The binder covered a patch of β-strands and neighbouring loops on a Corynebacterium RusA family crossover junction endodeoxyribonuclease.

Target sequence: MTEPPISFFTEGKPAPQGSKNAYKCGNRVLLVEASKKLPAWRTAVKNEASQHIHTPQQGPISLTLTFHLPRPKTLPKKIIHMIKKPDLDKLIRSTCDALTGVAYIDDNQINQITAQKIYTPKGTPPGCHITINRTPEPTRR

Starting minibinder, 66 residues: NEIERTKAALARALREQFEAYTHYYSLVLIIRNASDEAIDRAERTHQFLYRRIRFLRKRLRRLEAQ

The two are predicted to dock like this:
Amino acid sequence: MTEPPISFFTEGKPAPQGSKNAYKCGNRVLLVEASKKLPAWRTAVKNEASQHIHTPQQGPISLTLTFHLPRPKTLPKKIIHMIKKPDLDKLIRSTCDALTGVAYIDDNQINQITAQKIYTPKGTPPGCHITINRTPEPTRR
Amino acid sequence: NEIERTKAALARALREQFEAYTHYYSLVLIIRNASDEAIDRAERTHQFLYRRIRFLRKRLRRLEAQ
């Protein structure tokens, strides 16, 4: 019996993780996350995921992530593909970190990710459509 | 009862929304020649479902708070 996937949409402005600004503080260099929207995005993902998942899963996890990013009003309608910052891989990182402790115990459980970014459909909020598939642990005999 | 009918309506709208996302993604990520009209129609479907789901969630919260 295959468990159904868990799917939900998290509203918010997806924020990249891993882009750091360097600041000199005395003899040391501090690396600080460049995106000030990162904490709010992580909180939005955790809060929405918690409504659908009550116990973190163990075992292999497959994720599908579709980021809906704001479309500028001046962008010509013919432009379909979102190929501007933020970088897709950094959006994946922030979102996977936010799901840790909620959807799964450790992000090393993720053995497959499918991800894309698009401009938000007109008249709908930005965010991320998240689908989580859980693969049953095989029974050894 | 009204709570159960609202839950059923919300579940249907969420299934329709999932299908609408899948359709929209095919138009903007996969199909090379999707027409402007097809994309516009898919966007209108998303707008409708977004509003309906928000309405049904607000209704359910109100009913369950009584």

All structures and binding outcomes here were predictions, with no measurements behind them. The binder's first helix lay across the strands around target His68, Ile118 and His129, while its second followed the target loop from Pro121 to Pro125. Each variant was made from, and compared with, the best design so far, called the incumbent.

## Variant 1: L29S

The L29S variant's predicted affinity was far lower than the starting design's. Leu29, on the first helix, had rested against target Gln116 and Ile118. No reliable pose emerged, but serine was probably too small and polar to cover that patch.

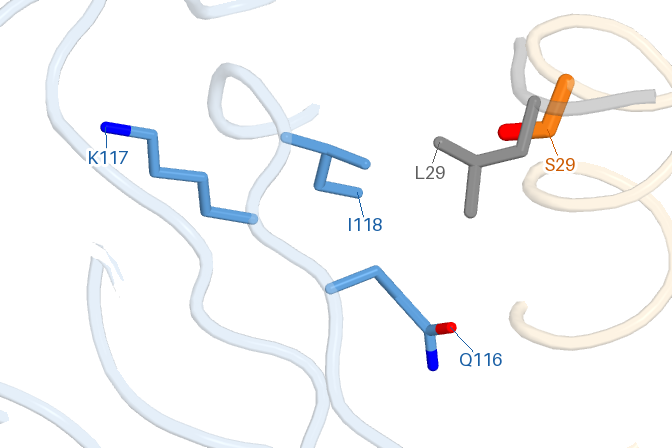
L29S overlaid on the earlier pose, with the old side chain gray, the new orange, and target Gln116, Lys117 and Ile118 blue. Dashes in these pictures mark polar contacts in a single prediction; the discussion ignores those that don't recur across predictions.

## Variant 2: F18Y/Y21W/V28Q/Y50W

F18Y/Y21W/V28Q/Y50W brought a large predicted loss. Binder Phe18 and Tyr21 had flanked target His129, while Val28 met target Ile80 and Tyr50 met target Pro125. Enlarging three aromatic side chains may have crowded the interface, though the complex was too uncertain to tell.

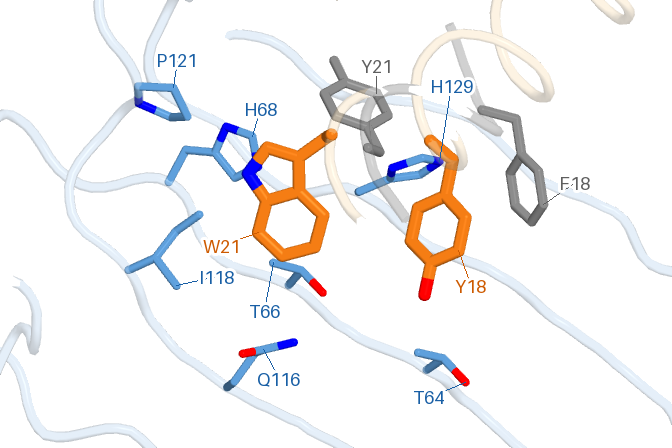
Y21W and F18Y near target Thr66, His68, Ile118 and His129.

## Variant 3: Y24T/L29H/E43R/R54P

Carrying Y24T/L29H/E43R/R54P, the binder was expected to bind far more weakly, and could not be placed reliably. Its Tyr24 and Leu29 had covered target Ile118, and Glu43 had hydrogen-bonded to the backbone of target Lys122. Besides disturbing these contacts, the mutations risked breaking the second helix with proline.

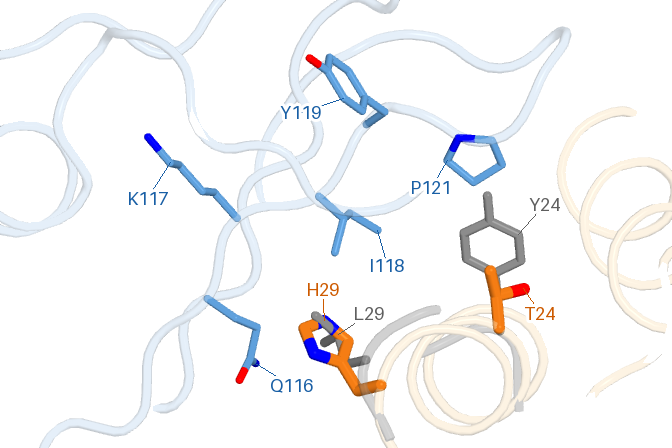
L29H and Y24T overlaid on the earlier pose, near target Gln116, Ile118 and Pro121.

## Variant 4: E16Q/Y21L

E16Q/Y21L was a stronger predicted binder and became the incumbent. Binder position 16 made no lasting contact before or after. Tyr21 had touched target Phe9, His68 and His129, whereas leucine kept only His129.

Although some contacts elsewhere lapsed, binder His46 reached target Pro121 and Thr124, and Arg57 formed a salt bridge with target Glu48. The smaller leucine perhaps let the helices settle differently, but neither mutation was tested alone.

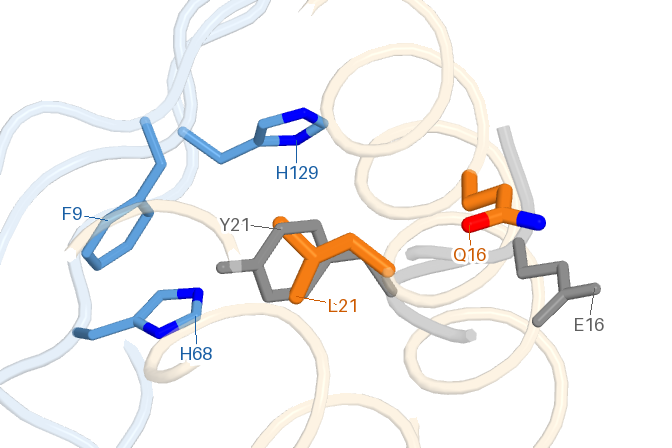
Y21L and E16Q, shown with target Phe9, His68 and His129.

## Variant 5: V28W/Q47K

With V28W/Q47K, modelled binding dropped. Tryptophan touched target Ile80 just as valine had. On the second helix, Lys47 lay against target Gly123 and Thr124 but lacked glutamine's hydrogen bond to the backbone of target Lys122, a plausible cost.

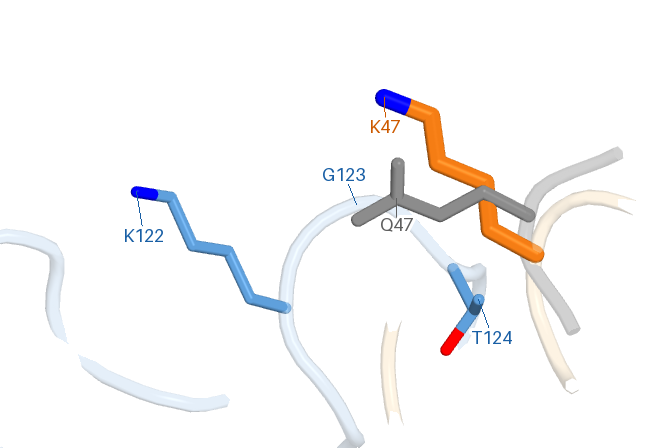
Q47K beside target Lys122, Gly123 and Thr124.

## Variant 6: F18S

Predicted affinity was far higher with F18S, which was carried forward. Phenylalanine had pressed against target Ser7 and His129; serine instead hydrogen-bonded to that histidine. Binder Leu21 now reached target Phe9 and His68, and Tyr50 bonded to the backbone of target Gly123. Removing the ring apparently supplied a polar partner while letting other side chains fit more closely.

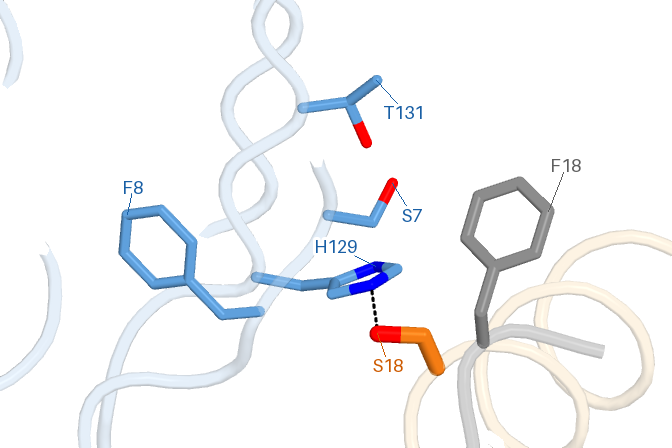
F18S near target Ser7, Phe8, His129 and Thr131.

## Variant 7: S18Y/Y50F

S18Y/Y50F gave a predicted loss. Tyr18 traded serine's hydrogen bond for packing against target Ser7 and His129. Phe50, lacking a hydroxyl, lost the bond to target Gly123 but reached target Phe9 and Glu11. Renewed bulk at binder position 18 was a likely cause, given variant 6, though the two effects were not separated.

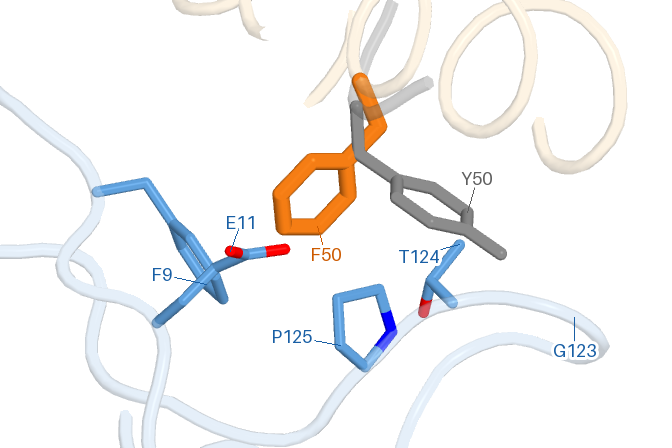
Y50F among target Phe9, Glu11, Gly123, Thr124 and Pro125.

## Variant 8: L14N/Y25W/Y50E/R57K

Carrying L14N/Y25W/Y50E/R57K, the binder had a far weaker computed interaction and no dependable pose. Its Tyr25 had hydrogen-bonded to target His68, a fit that tryptophan might not reproduce. Polar replacements for Leu14 and Tyr50 may also have weakened packing on target His52 and Pro125, respectively.

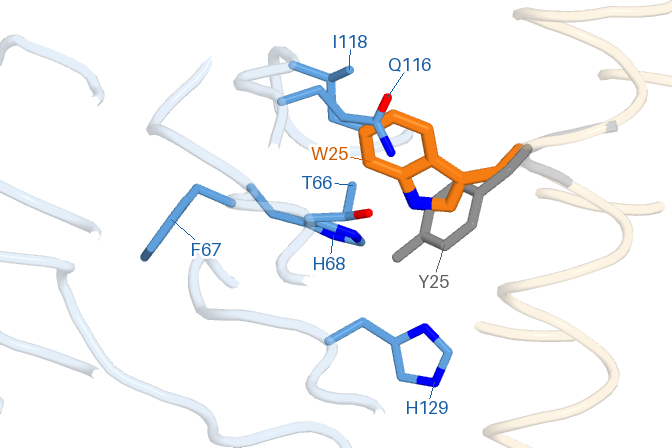
Y25W overlaid on the earlier pose, near target Thr66, His68, Ile118 and His129.

## Variant 9: L29K/R57L

Set against the incumbent, L29K/R57L was a far weaker predicted binder. Lys29 exchanged packing on target Ile118 for a hydrogen bond to target Gln116. Leu57 touched target Gln51 and His52 but lost arginine's bonds to target Glu48 and Gln51. Both swaps seemed mismatched, putting charge at a hydrophobic site and hydrocarbon at a polar one.

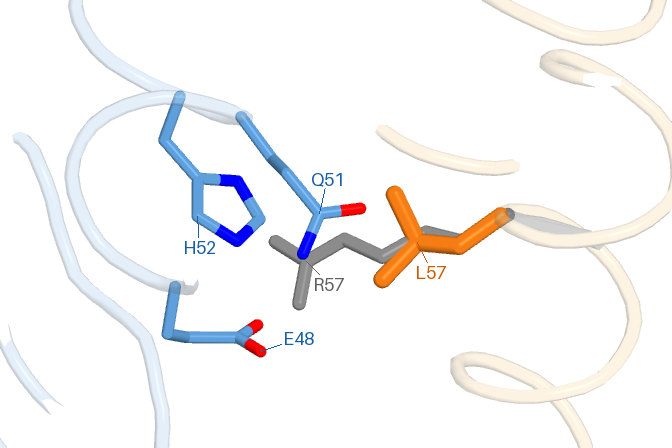
R57L near target Glu48, Gln51 and His52, with the old binder overlaid on the new pose.

## Variant 10: Q47K/R57Q

With Q47K/R57Q, binding fell in the model. Lys47 again lost the backbone bond to target Lys122. Gln57 hydrogen-bonded to target Glu48 but, being neutral, could not form a salt bridge. Binder Ser18 also lost its bond to target His129, so several polar losses may have added up.

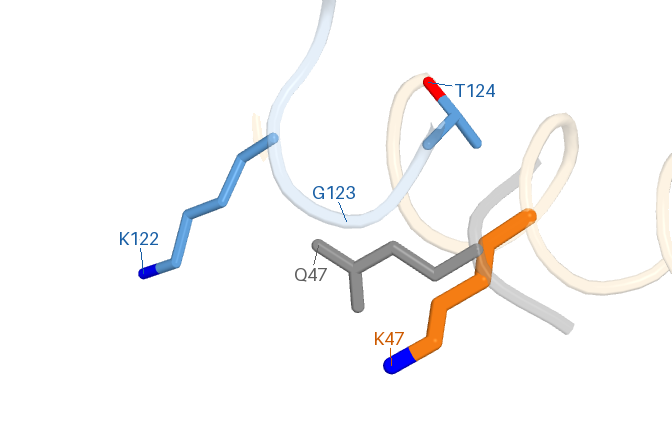
Q47K alongside target Lys122, Gly123 and Thr124.

## Variant 11: Y25S

Y25S had far lower predicted affinity than the incumbent. The tyrosine had spanned target Thr66, His68, Ile118 and His129, hydrogen-bonding to His68; serine only grazed the threonine. This single mutation suggested that the site needed a ring's reach and surface, since a hydroxyl on a short side chain did not suffice.

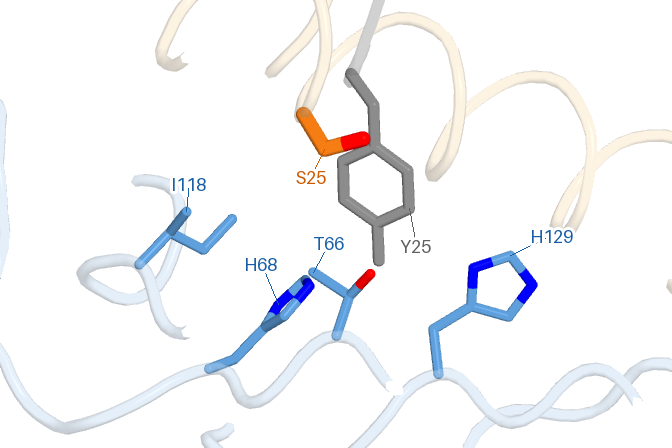
Y25S facing target Thr66, His68, Ile118 and His129.

## Variant 12: H46R/Y50W/R51L/R54Y

H46R/Y50W/R51L/R54Y produced a large predicted loss. Arg46 gained hydrogen bonds to target Lys122 and Thr124, and Trp50 gained one to target Glu11, while Leu51 made no steady contact. However, Arg54's salt bridge to target Glu11 vanished, and binder Glu43 and Gln47 lost their backbone bonds to target Lys122. The new bonds apparently could not replace the old network.

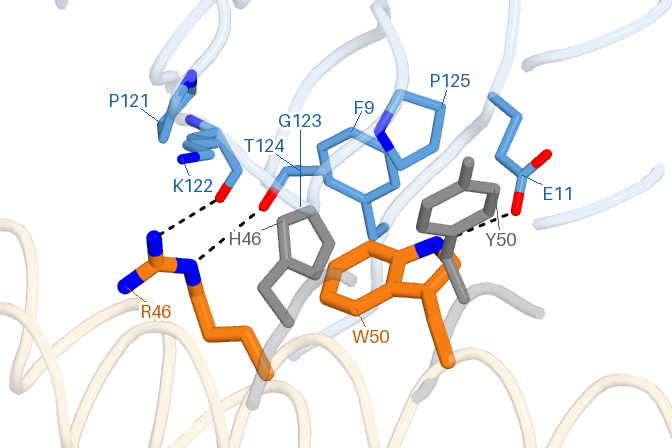
Y50W and H46R near target Phe9, Glu11 and the Pro121 to Pro125 loop.

## Variant 13: Y24P/E43W/R51Q/R54K

Carrying Y24P/E43W/R51Q/R54K, the binder was predicted to interact far more weakly, and its placement was uncertain. Proline replaced a ring that had lain on target Pro121 and may have distorted the first helix. Tryptophan could not supply Glu43's salt bridge to target Lys77.

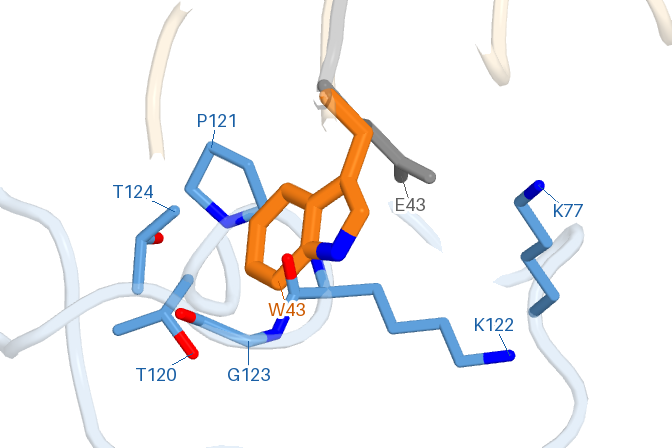
E43W overlaid on the earlier pose, near target Lys77, Pro121 and Lys122.

## Variant 14: L14S/E43Q/Y50S/R57N

L14S/E43Q/Y50S/R57N was a far weaker binder in the model, with no trustworthy pose. The mutations neutralized the partners of target Lys77 and Glu48 and shrank the side chains covering target His52 and Pro125. Any of these changes could have contributed.

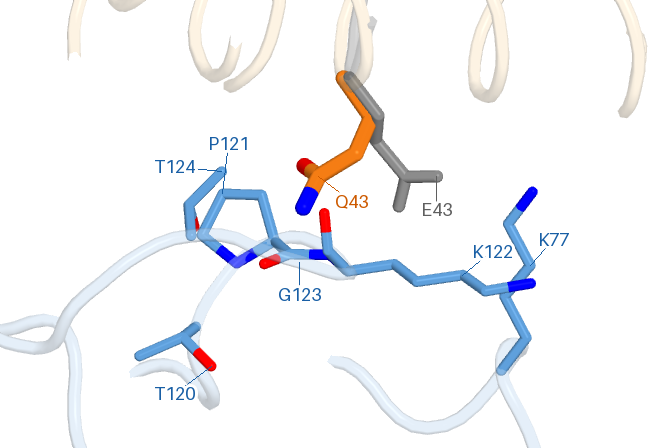
E43Q overlaid on the earlier pose, beside target Lys77, Pro121 and Lys122.

## Variant 15: L14F/T22R/H46L/Y50F

With L14F/T22R/H46L/Y50F, modelled binding rose, making this the incumbent. Phe14 kept leucine's contact with target His52. Thr22 had only brushed target His129, whereas the longer arginine hydrogen-bonded to target Ser7.

Leu46 met target Pro121 instead of Thr124, and Phe50 again traded the bond to target Gly123 for packing on target Phe9 and Glu11. Better hydrophobic coverage and the new hydrogen bond were both plausible contributors.

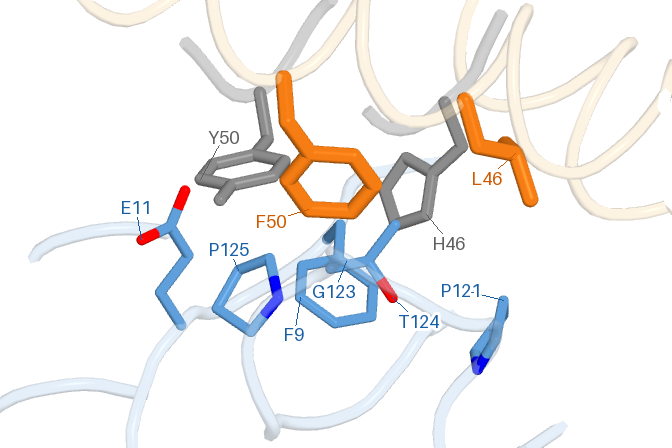
Y50F and H46L near target Phe9, Glu11, Pro121, Thr124 and Pro125.

## Variant 16: F14L

Predicted affinity was about the same with F14L, so the incumbent stayed. Either side chain rested on target His52. This reversal suggested that the preceding gain lay somewhere among T22R, H46L and Y50F.

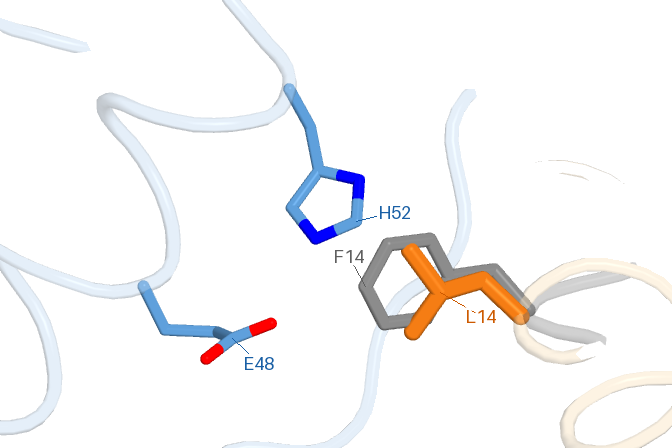
F14L near target Glu48 and His52.

## What the predictions favored

The best design was variant 15, carrying L14F/E16Q/F18S/Y21L/T22R/H46L/Y50F. Its interface was confidently modelled, and it was predicted to bind far better than the start.

Final sequence: NEIERTKAALARAFRQQSEALRHYYSLVLIIRNASDEAIDRAERTLQFLFRRIRFLRKRLRRLEAQ

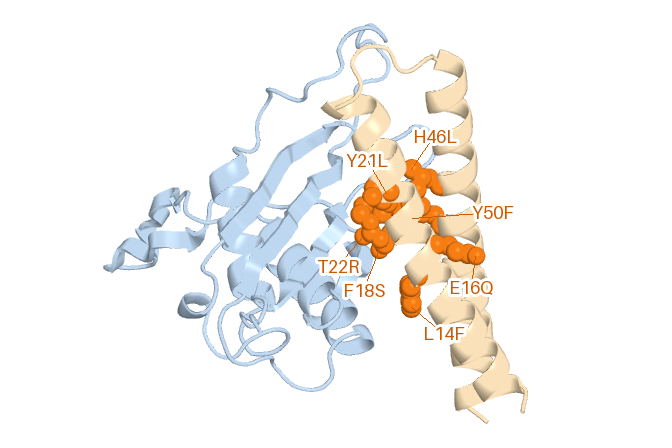
The final complex, with the target pale blue, the binder pale orange and side chains differing from the start as orange spheres.

Over the target's strands, the predictions favored tyrosine at binder position 25, hydrophobic leucine at 29 against target Ile118, and small, polar serine at 18 beside target His129. Single mutations supported each. Binder Leu21, Arg22, Leu46 and Phe50 succeeded only in combinations, while position 14 accepted leucine or phenylalanine.

Along the second helix, less direct evidence favored keeping Glu43 and Gln47 for the backbone of target Lys122, and arginines at 54 and 57 for target Glu11 and Glu48. The predictions argued against aromatic bulk at binder position 18, a short side chain at 25, polar residues at 29 and, more tentatively, proline within either helix.